The starting design was a nanobody (VHH) set against a DUF4232 domain-containing protein from Rhodanobacter, possibly one domain of the full protein. All structures and outcomes were computed rather than measured, with effects on binding inferred from models of the complex. Residues are numbered sequentially along each chain, not by an antibody scheme.

Target: MALRNRFTRSFPTVLAASLPLLAISACSPRSHDTATTPVAVSASAQAGPCSATQLALGLDGGDGRFNGMSHSGTMLVLRNHGKAPCTMPARPLPQFTDSGRQPLDIVMQTTVGMHPGPVLLPVVVPPGATVTSDMRWVSGNVYDHGHCESPAFITLMIGKEAVSSAFSGHLCGAGGKPSSYSMTPFRAATTHP

Starting nanobody: QVQLQESGGGLVQAGGSLRLSCTASGRTSSLKAMGWFRQAPGKEREFVATVILRFGWTDYADSVKGRFTISRDNAKNTVYLQMNSLKPEDTAVYYCAASHRYDLDSTSEVDYWGQGTQVTVSS

The nanobody lay across a set of target strands and a neighbouring loop. In CDR2, F55 and W57 covered the target's A56 to L59 stretch and V77, with W57 also reaching R79. The binder's R54 formed salt bridges with target D60 and D63, and K32 in CDR1 also paired with D60. From CDR3, Y102 rested on target M75, V77 and T130 and hydrogen-bonded to D60, while D103 hydrogen-bonded to T130. This design served as the current lead at the outset.

The first mutant was S29→H + Y102→W. In CDR1, S29 had only grazed target D63, whereas Y102 had combined ring packing with its bond to D60. The mutant was a far poorer predicted binder, and no reliable pose emerged. Tryptophan is bulkier and lacks tyrosine's hydroxyl, which may have mattered, although the histidine could not be ruled out.

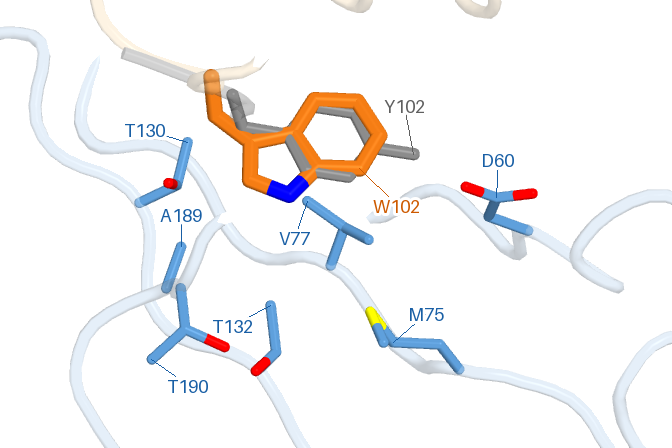
Y102→W, with the old side chain in gray, the new one in orange and target residues, including D60, M75, V77 and T130, in blue. These views use one predicted model apiece and draw its polar contacts as dashes; a bond that most other predictions lack is treated as absent in the text.

R101→A + D103→N altered neighbours in CDR3, one in slight contact with target T191 and the other hydrogen-bonded to T130. Predicted binding was about the same, and the current lead stayed. A101 packed against T191, N103 bonded to both the side chain and backbone of T130, and binder D59 gained a salt bridge with target R79. Neither original charge appeared essential.

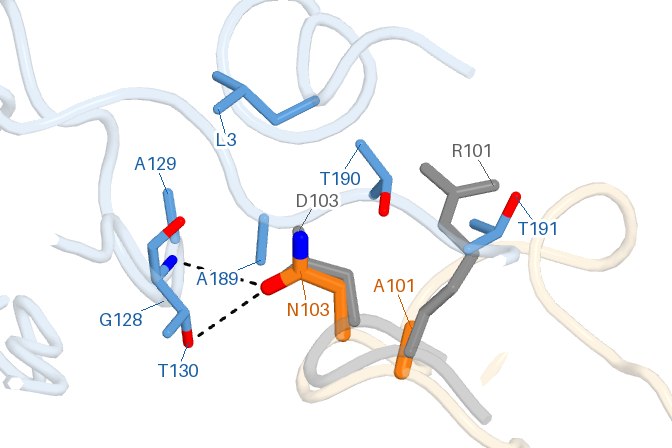
R101→A + D103→N beside target A129, T130, T190 and T191.

K32→Y + F55→I replaced the lysine that paired with target D60, close to the similarly charged R65, and the ring lying on G58, L59 and V77. The result was a much poorer predicted binder that could not be placed with confidence. The lost salt bridge, the added bulk at 32 or the smaller side chain at 55 could each have been responsible.

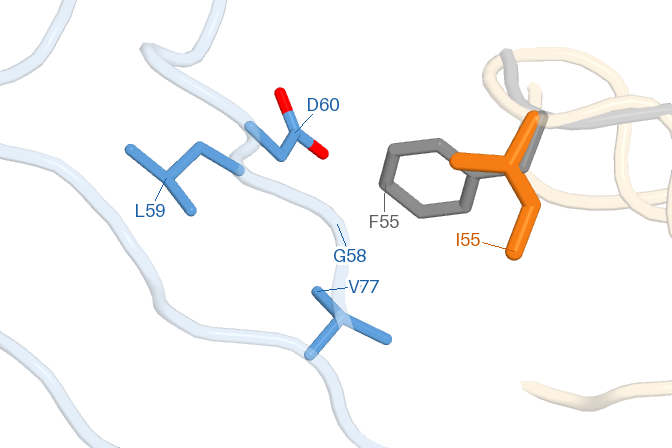
F55→I overlaid on the earlier pose, near target G58, L59, D60 and V77.

F55→I + D103→S made the same exchange over target G58, L59 and V77, this time also replacing the aspartate bonded to T130. This mutant was a better predicted binder and became the current lead. The pose shifted, leaving I55 on target G58, D60 and V77 and S103 without a stable partner. Binder R54 now also packed on G62 and D63, and binder D59 paired with R79, while K32 lost its bridge to D60. Isoleucine was evidently acceptable here, which cast suspicion on K32→Y in the preceding mutant.

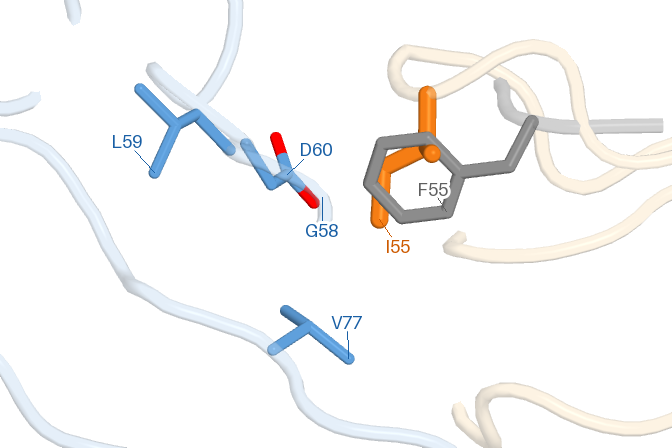
F55→I among target G58, L59, D60 and V77.

Y102→G removed a side chain that, in the current lead, hydrogen-bonded to target D60 and packed against D60, M75, V77, T130 and T132. Alone, it made a far poorer predicted binder with no dependable pose. The tyrosine probably anchored CDR3 across these strands, and glycine would both vacate that surface and loosen the loop.

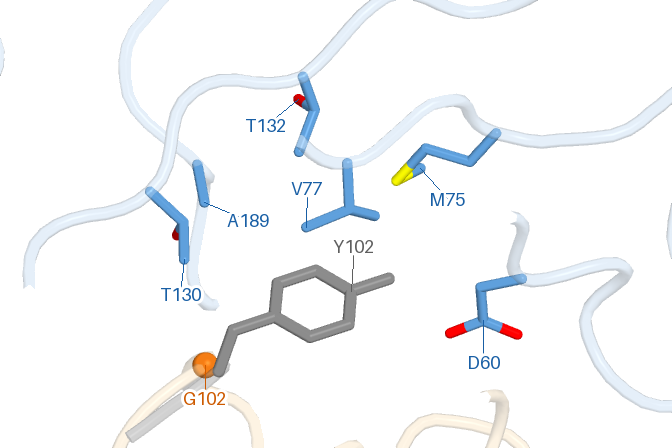
Y102→G on the earlier pose, with target D60, M75, V77, T130 and T132.

R54→G + Y102→R changed the same tyrosine together with the arginine that lay along target D60, G62 and D63 and paired with both aspartates. Again the predicted binder was much poorer, and its placement was uncertain. A flexible, charged arginine seemed an unlikely substitute for a ring on M75 and V77, but its effect could not be separated from the loss at 54.

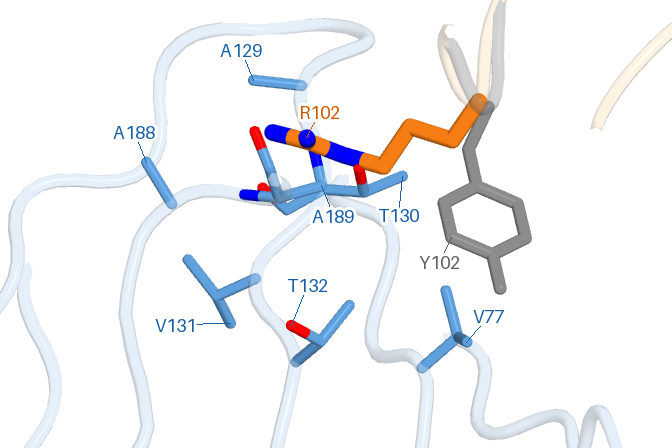
Y102→R on the earlier pose, near target V77, T130, T132 and A189.

I55→F restored the original ring in place of the isoleucine touching target G58, D60 and V77. The reversion was a poorer predicted binder. F55 returned to G58, L59 and V77, the pose moved, and binder R54 lost its packing on G62 and D63. Binder K32 regained D60, but binder K65 approached the like charge of target K83. This single mutation showed that isoleucine was preferred in this background, perhaps because its compact shape let CDR2 settle closer to the acidic loop.

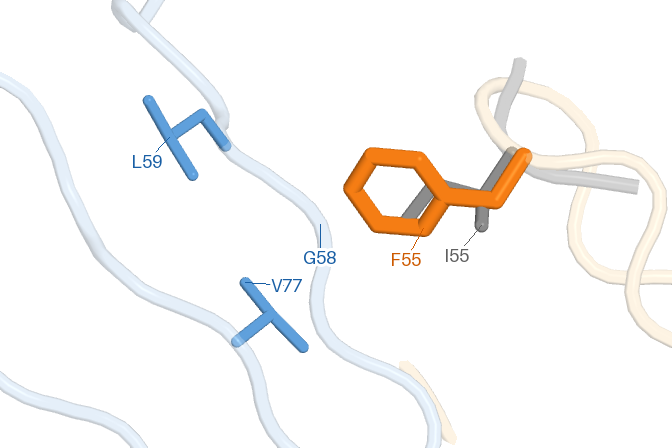
I55→F beside target G58, L59 and V77, with the old binder laid onto the new pose.

S103→E lengthened a CDR3 residue that had no lasting contact with the target. It yielded a better predicted binder, which was carried forward as the current lead. E103 packed against target T130 and hydrogen-bonded to its side chain and backbone. Asparagine had made similar bonds in the starting background without a net gain, so glutamate's longer reach and added packing may have been what counted.

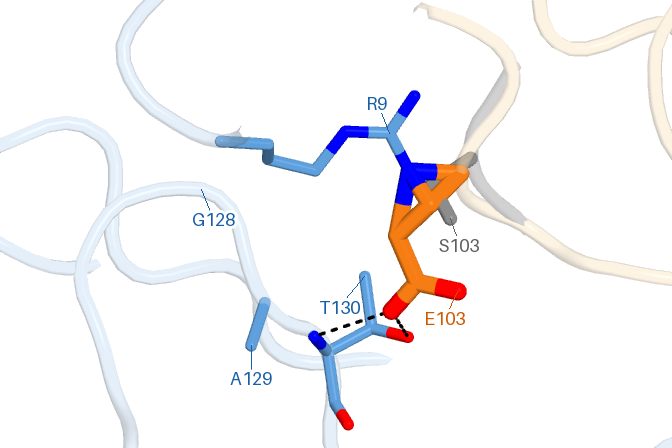
S103→E near target R9, G128, A129 and T130, with the old binder laid onto the new pose.

I55→F + W57→F exchanged the isoleucine on target G58, D60 and V77 and the tryptophan spanning A56, L57, G58, V77 and R79. A far poorer predicted binder resulted, lacking a credible pose. F55 alone had cost less in the previous background, suggesting that the smaller ring at 57 added to the damage.

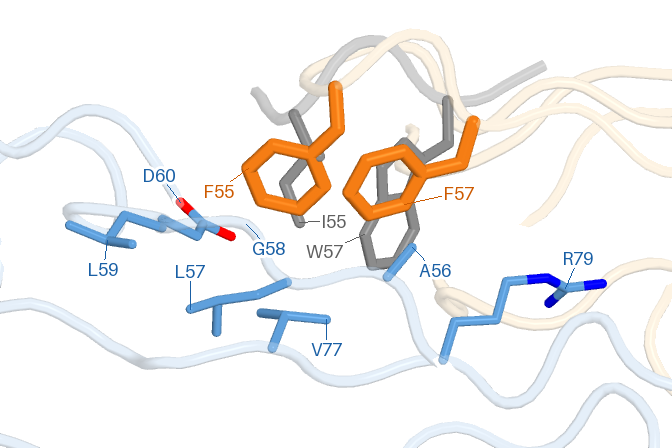
I55→F + W57→F over target A56 to D60, V77 and R79.

T58→M + D105→F combined a CDR2 position that made no consistent contact with a CDR3 aspartate salt-bridged to target R9. The mutant was neither a better nor a poorer predicted binder to any clear degree, and it was not kept. M58 remained unengaged, F105 packed on target R79, and in the shifted pose binder Y102 lost touch with T132. The R9 bridge seemed expendable, or at least replaceable by packing.

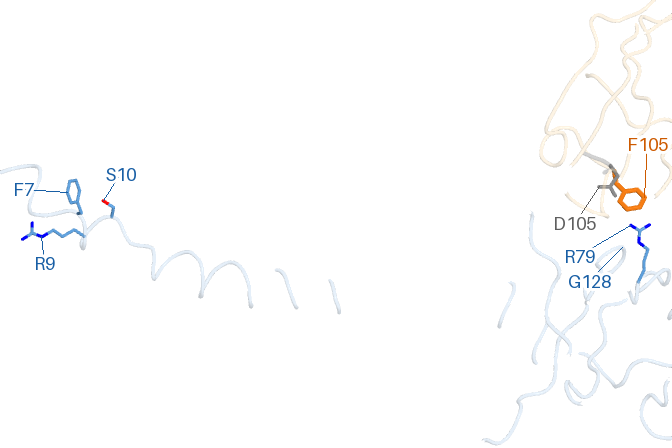
D105→F near target F7, R9, R79 and G128.

W57→Y tested the tryptophan alone, on its patch of target A56, L57, G58, V77 and R79. This was a much poorer predicted binder. Y57 still packed on A56, L57 and G58 and even hydrogen-bonded to their backbone, but it no longer covered V77 or R79. The broad indole ring probably mattered because it bridged adjacent strands, which the new polar contacts could not make up for.

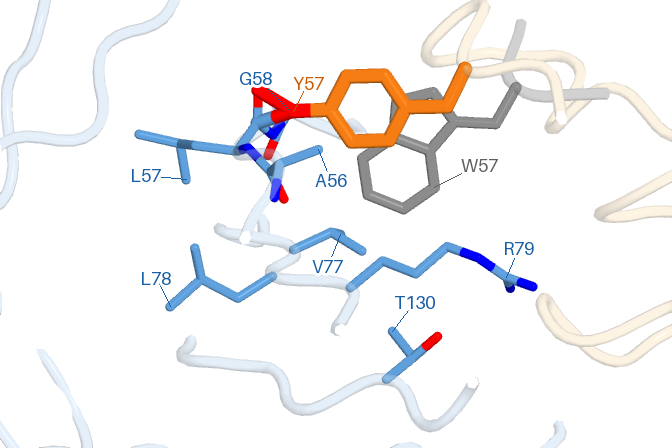
W57→Y with target A56, L57, G58, V77 and R79.

In I52→L + R54→S, both within CDR2, the isoleucine had only brushed target R79, while the arginine had engaged D60, G62 and D63. The pair made a far poorer predicted binder. L52 remained marginal, and S54 kept only packing and a hydrogen bond at D60, although binder K32 recovered its bridge to that aspartate. Losing the arginine's salt bridges with nothing comparable in return was the likelier cause, though leucine might also have disturbed the loop.

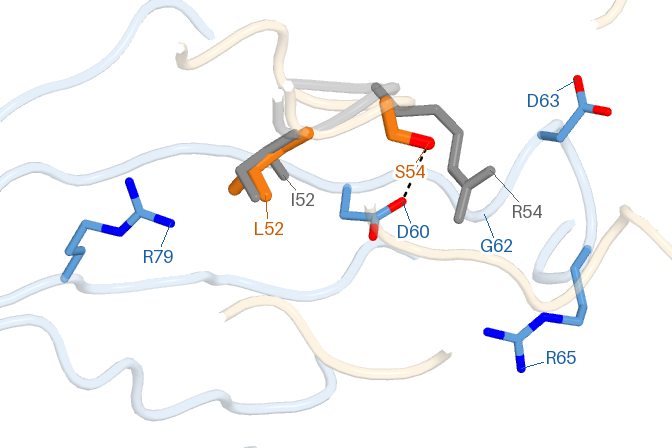
I52→L + R54→S near target D60, G62, D63, R65 and R79.

S30→R + R54→P changed an unengaged CDR1 serine and the same arginine, with its bridges to target D60 and D63. It was a comparable predicted binder, so the current lead was retained. In a shifted pose, P54 merely packed on D60, while R30 lay against target R65, H192 and P193 and bonded to the P193 backbone, despite sharing a charge with R65. Binder K32 paired with D60 and binder S106 bonded to target N5, but I55 lost contact with D60. R54 was thus not indispensable, possibly because the new contacts offset its loss.

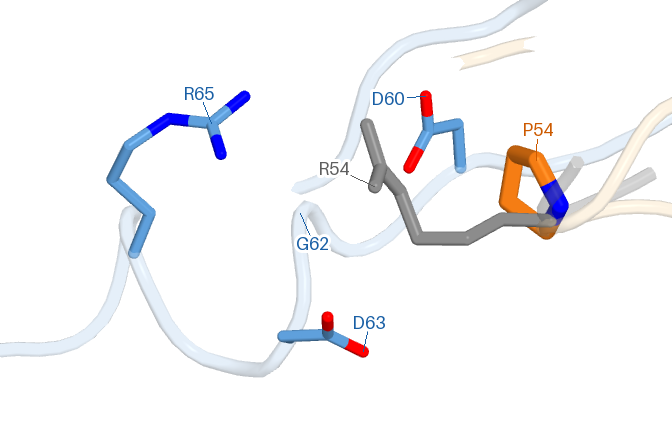
R54→P beside target D60, G62, D63 and R65.

Y102→N + L104→P replaced the tyrosine lying between target D60, M75, V77, T130 and T132, along with a leucine that had no regular partner. The mutant proved a much poorer predicted binder, and the modelling gave no trustworthy pose. Asparagine can hydrogen-bond but offers little nonpolar surface, and proline may also have distorted CDR3.

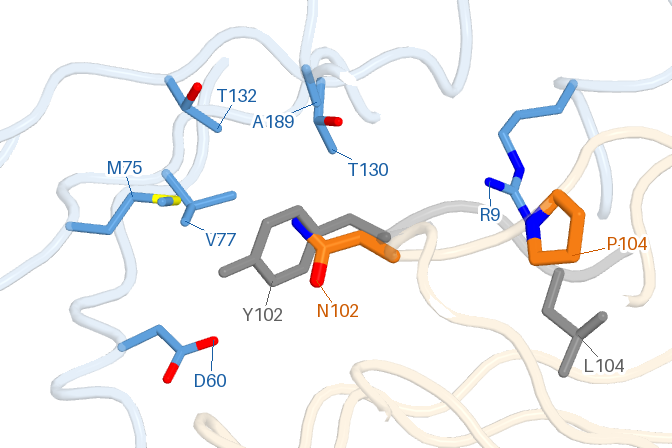
Y102→N + L104→P on the earlier pose, with target R9, D60, M75, V77 and T130.

Y102→L + D105→Y exchanged that tyrosine and the aspartate paired with target R9. This too was a far poorer predicted binder without a settled pose. Since an aromatic residue had been tolerated at 105, leucine was the likelier culprit, being hydrophobic but lacking both the flat ring and the hydroxyl for D60.

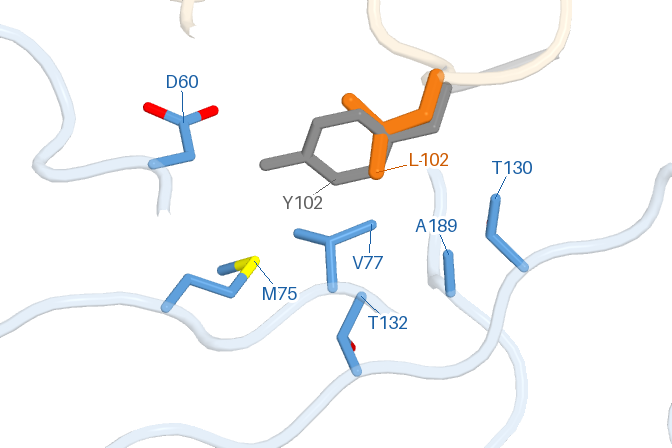
Y102→L on the earlier pose, near target D60, M75, V77, T130 and T132.

S30→Y + D105→G enlarged the CDR1 serine that made no stable contact and removed the side chain bridged to target R9. A better predicted binder emerged and took over as the current lead. The pose shifted, with Y30 packing against target R65 and P193 and G105 making no steady contact. A ring can lie along arginine and proline without the charge repulsion that R30 had faced. Glycine might also have relaxed CDR3, however, and neither mutation was tested alone.

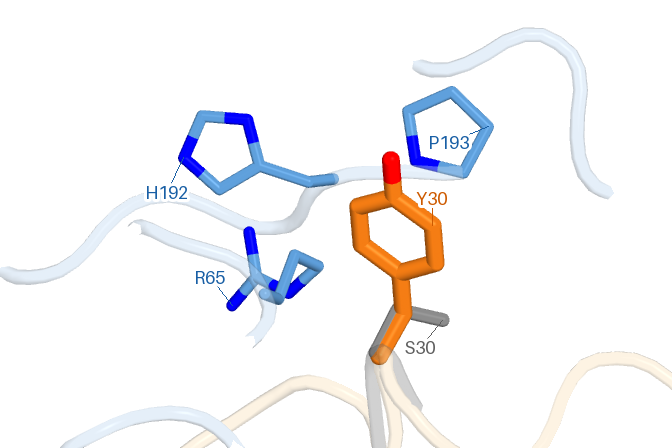
S30→Y beside target R65, H192 and P193, with the old binder laid onto the new pose.

I55→M + D59→E lengthened two CDR2 residues, the isoleucine on target G58, D60 and V77 and the aspartate paired with R79. The combination was a much poorer predicted binder. E59 kept the salt bridge and packed on R79, but M55 touched only V77. As with F55, the pose moved, binder R54 lost its packing on G62 and D63, and K32 returned to D60. That resemblance pointed toward methionine, without excluding a contribution from glutamate.

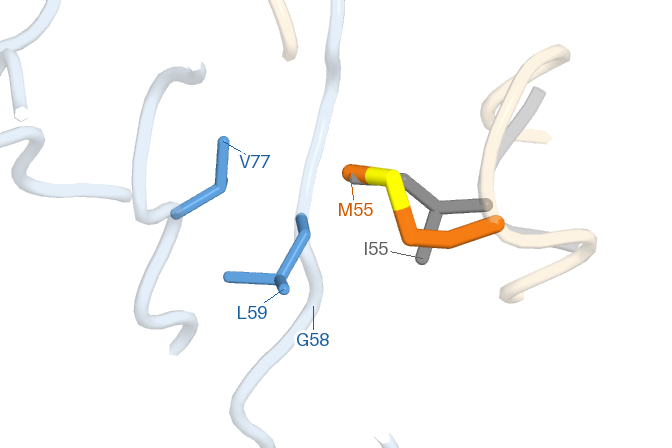
I55→M near target G58, L59 and V77, with the old binder laid onto the new pose.

The best design overall carried S30→Y + F55→I + D103→E + D105→G. It was a far better predicted binder than the starting nanobody, and its interface was modelled with confidence.

Final nanobody: QVQLQESGGGLVQAGGSLRLSCTASGRTSYLKAMGWFRQAPGKEREFVATVILRIGWTDYADSVKGRFTISRDNAKNTVYLQMNSLKPEDTAVYYCAASHRYELGSTSEVDYWGQGTQVTVSS

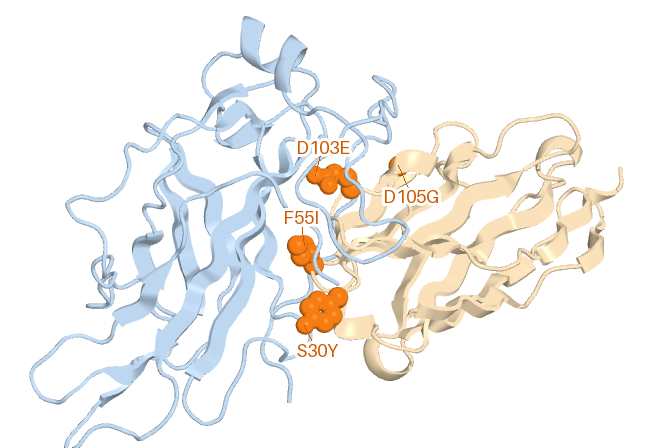
The final complex, with the target in pale blue, the binder in pale orange and side chains that differ from the start as orange spheres.

Taken together, the predictions favored a binder that covered the target strands around G58, M75 and V77 with closely fitting side chains. They favored tryptophan at binder position 57 to span A56 to R79 across the strands, compact, branched isoleucine at 55, and tyrosine at 102 to pack on M75, V77, T130 and T132 while bonding to D60. Around this core, the best model used glutamate at 103 to reach target T130, arginine at 54 for D60 and D63, aspartate at 59 for R79, and tyrosine at 30 against R65 and P193. Binder H100 and R101 rested on target T191, and position 105 did not need a salt bridge. The changes to avoid, on these predictions, were smaller rings at 57, phenylalanine and probably methionine at 55, loss of R54 without compensating contacts, and replacement of Y102, which no mutant tolerated.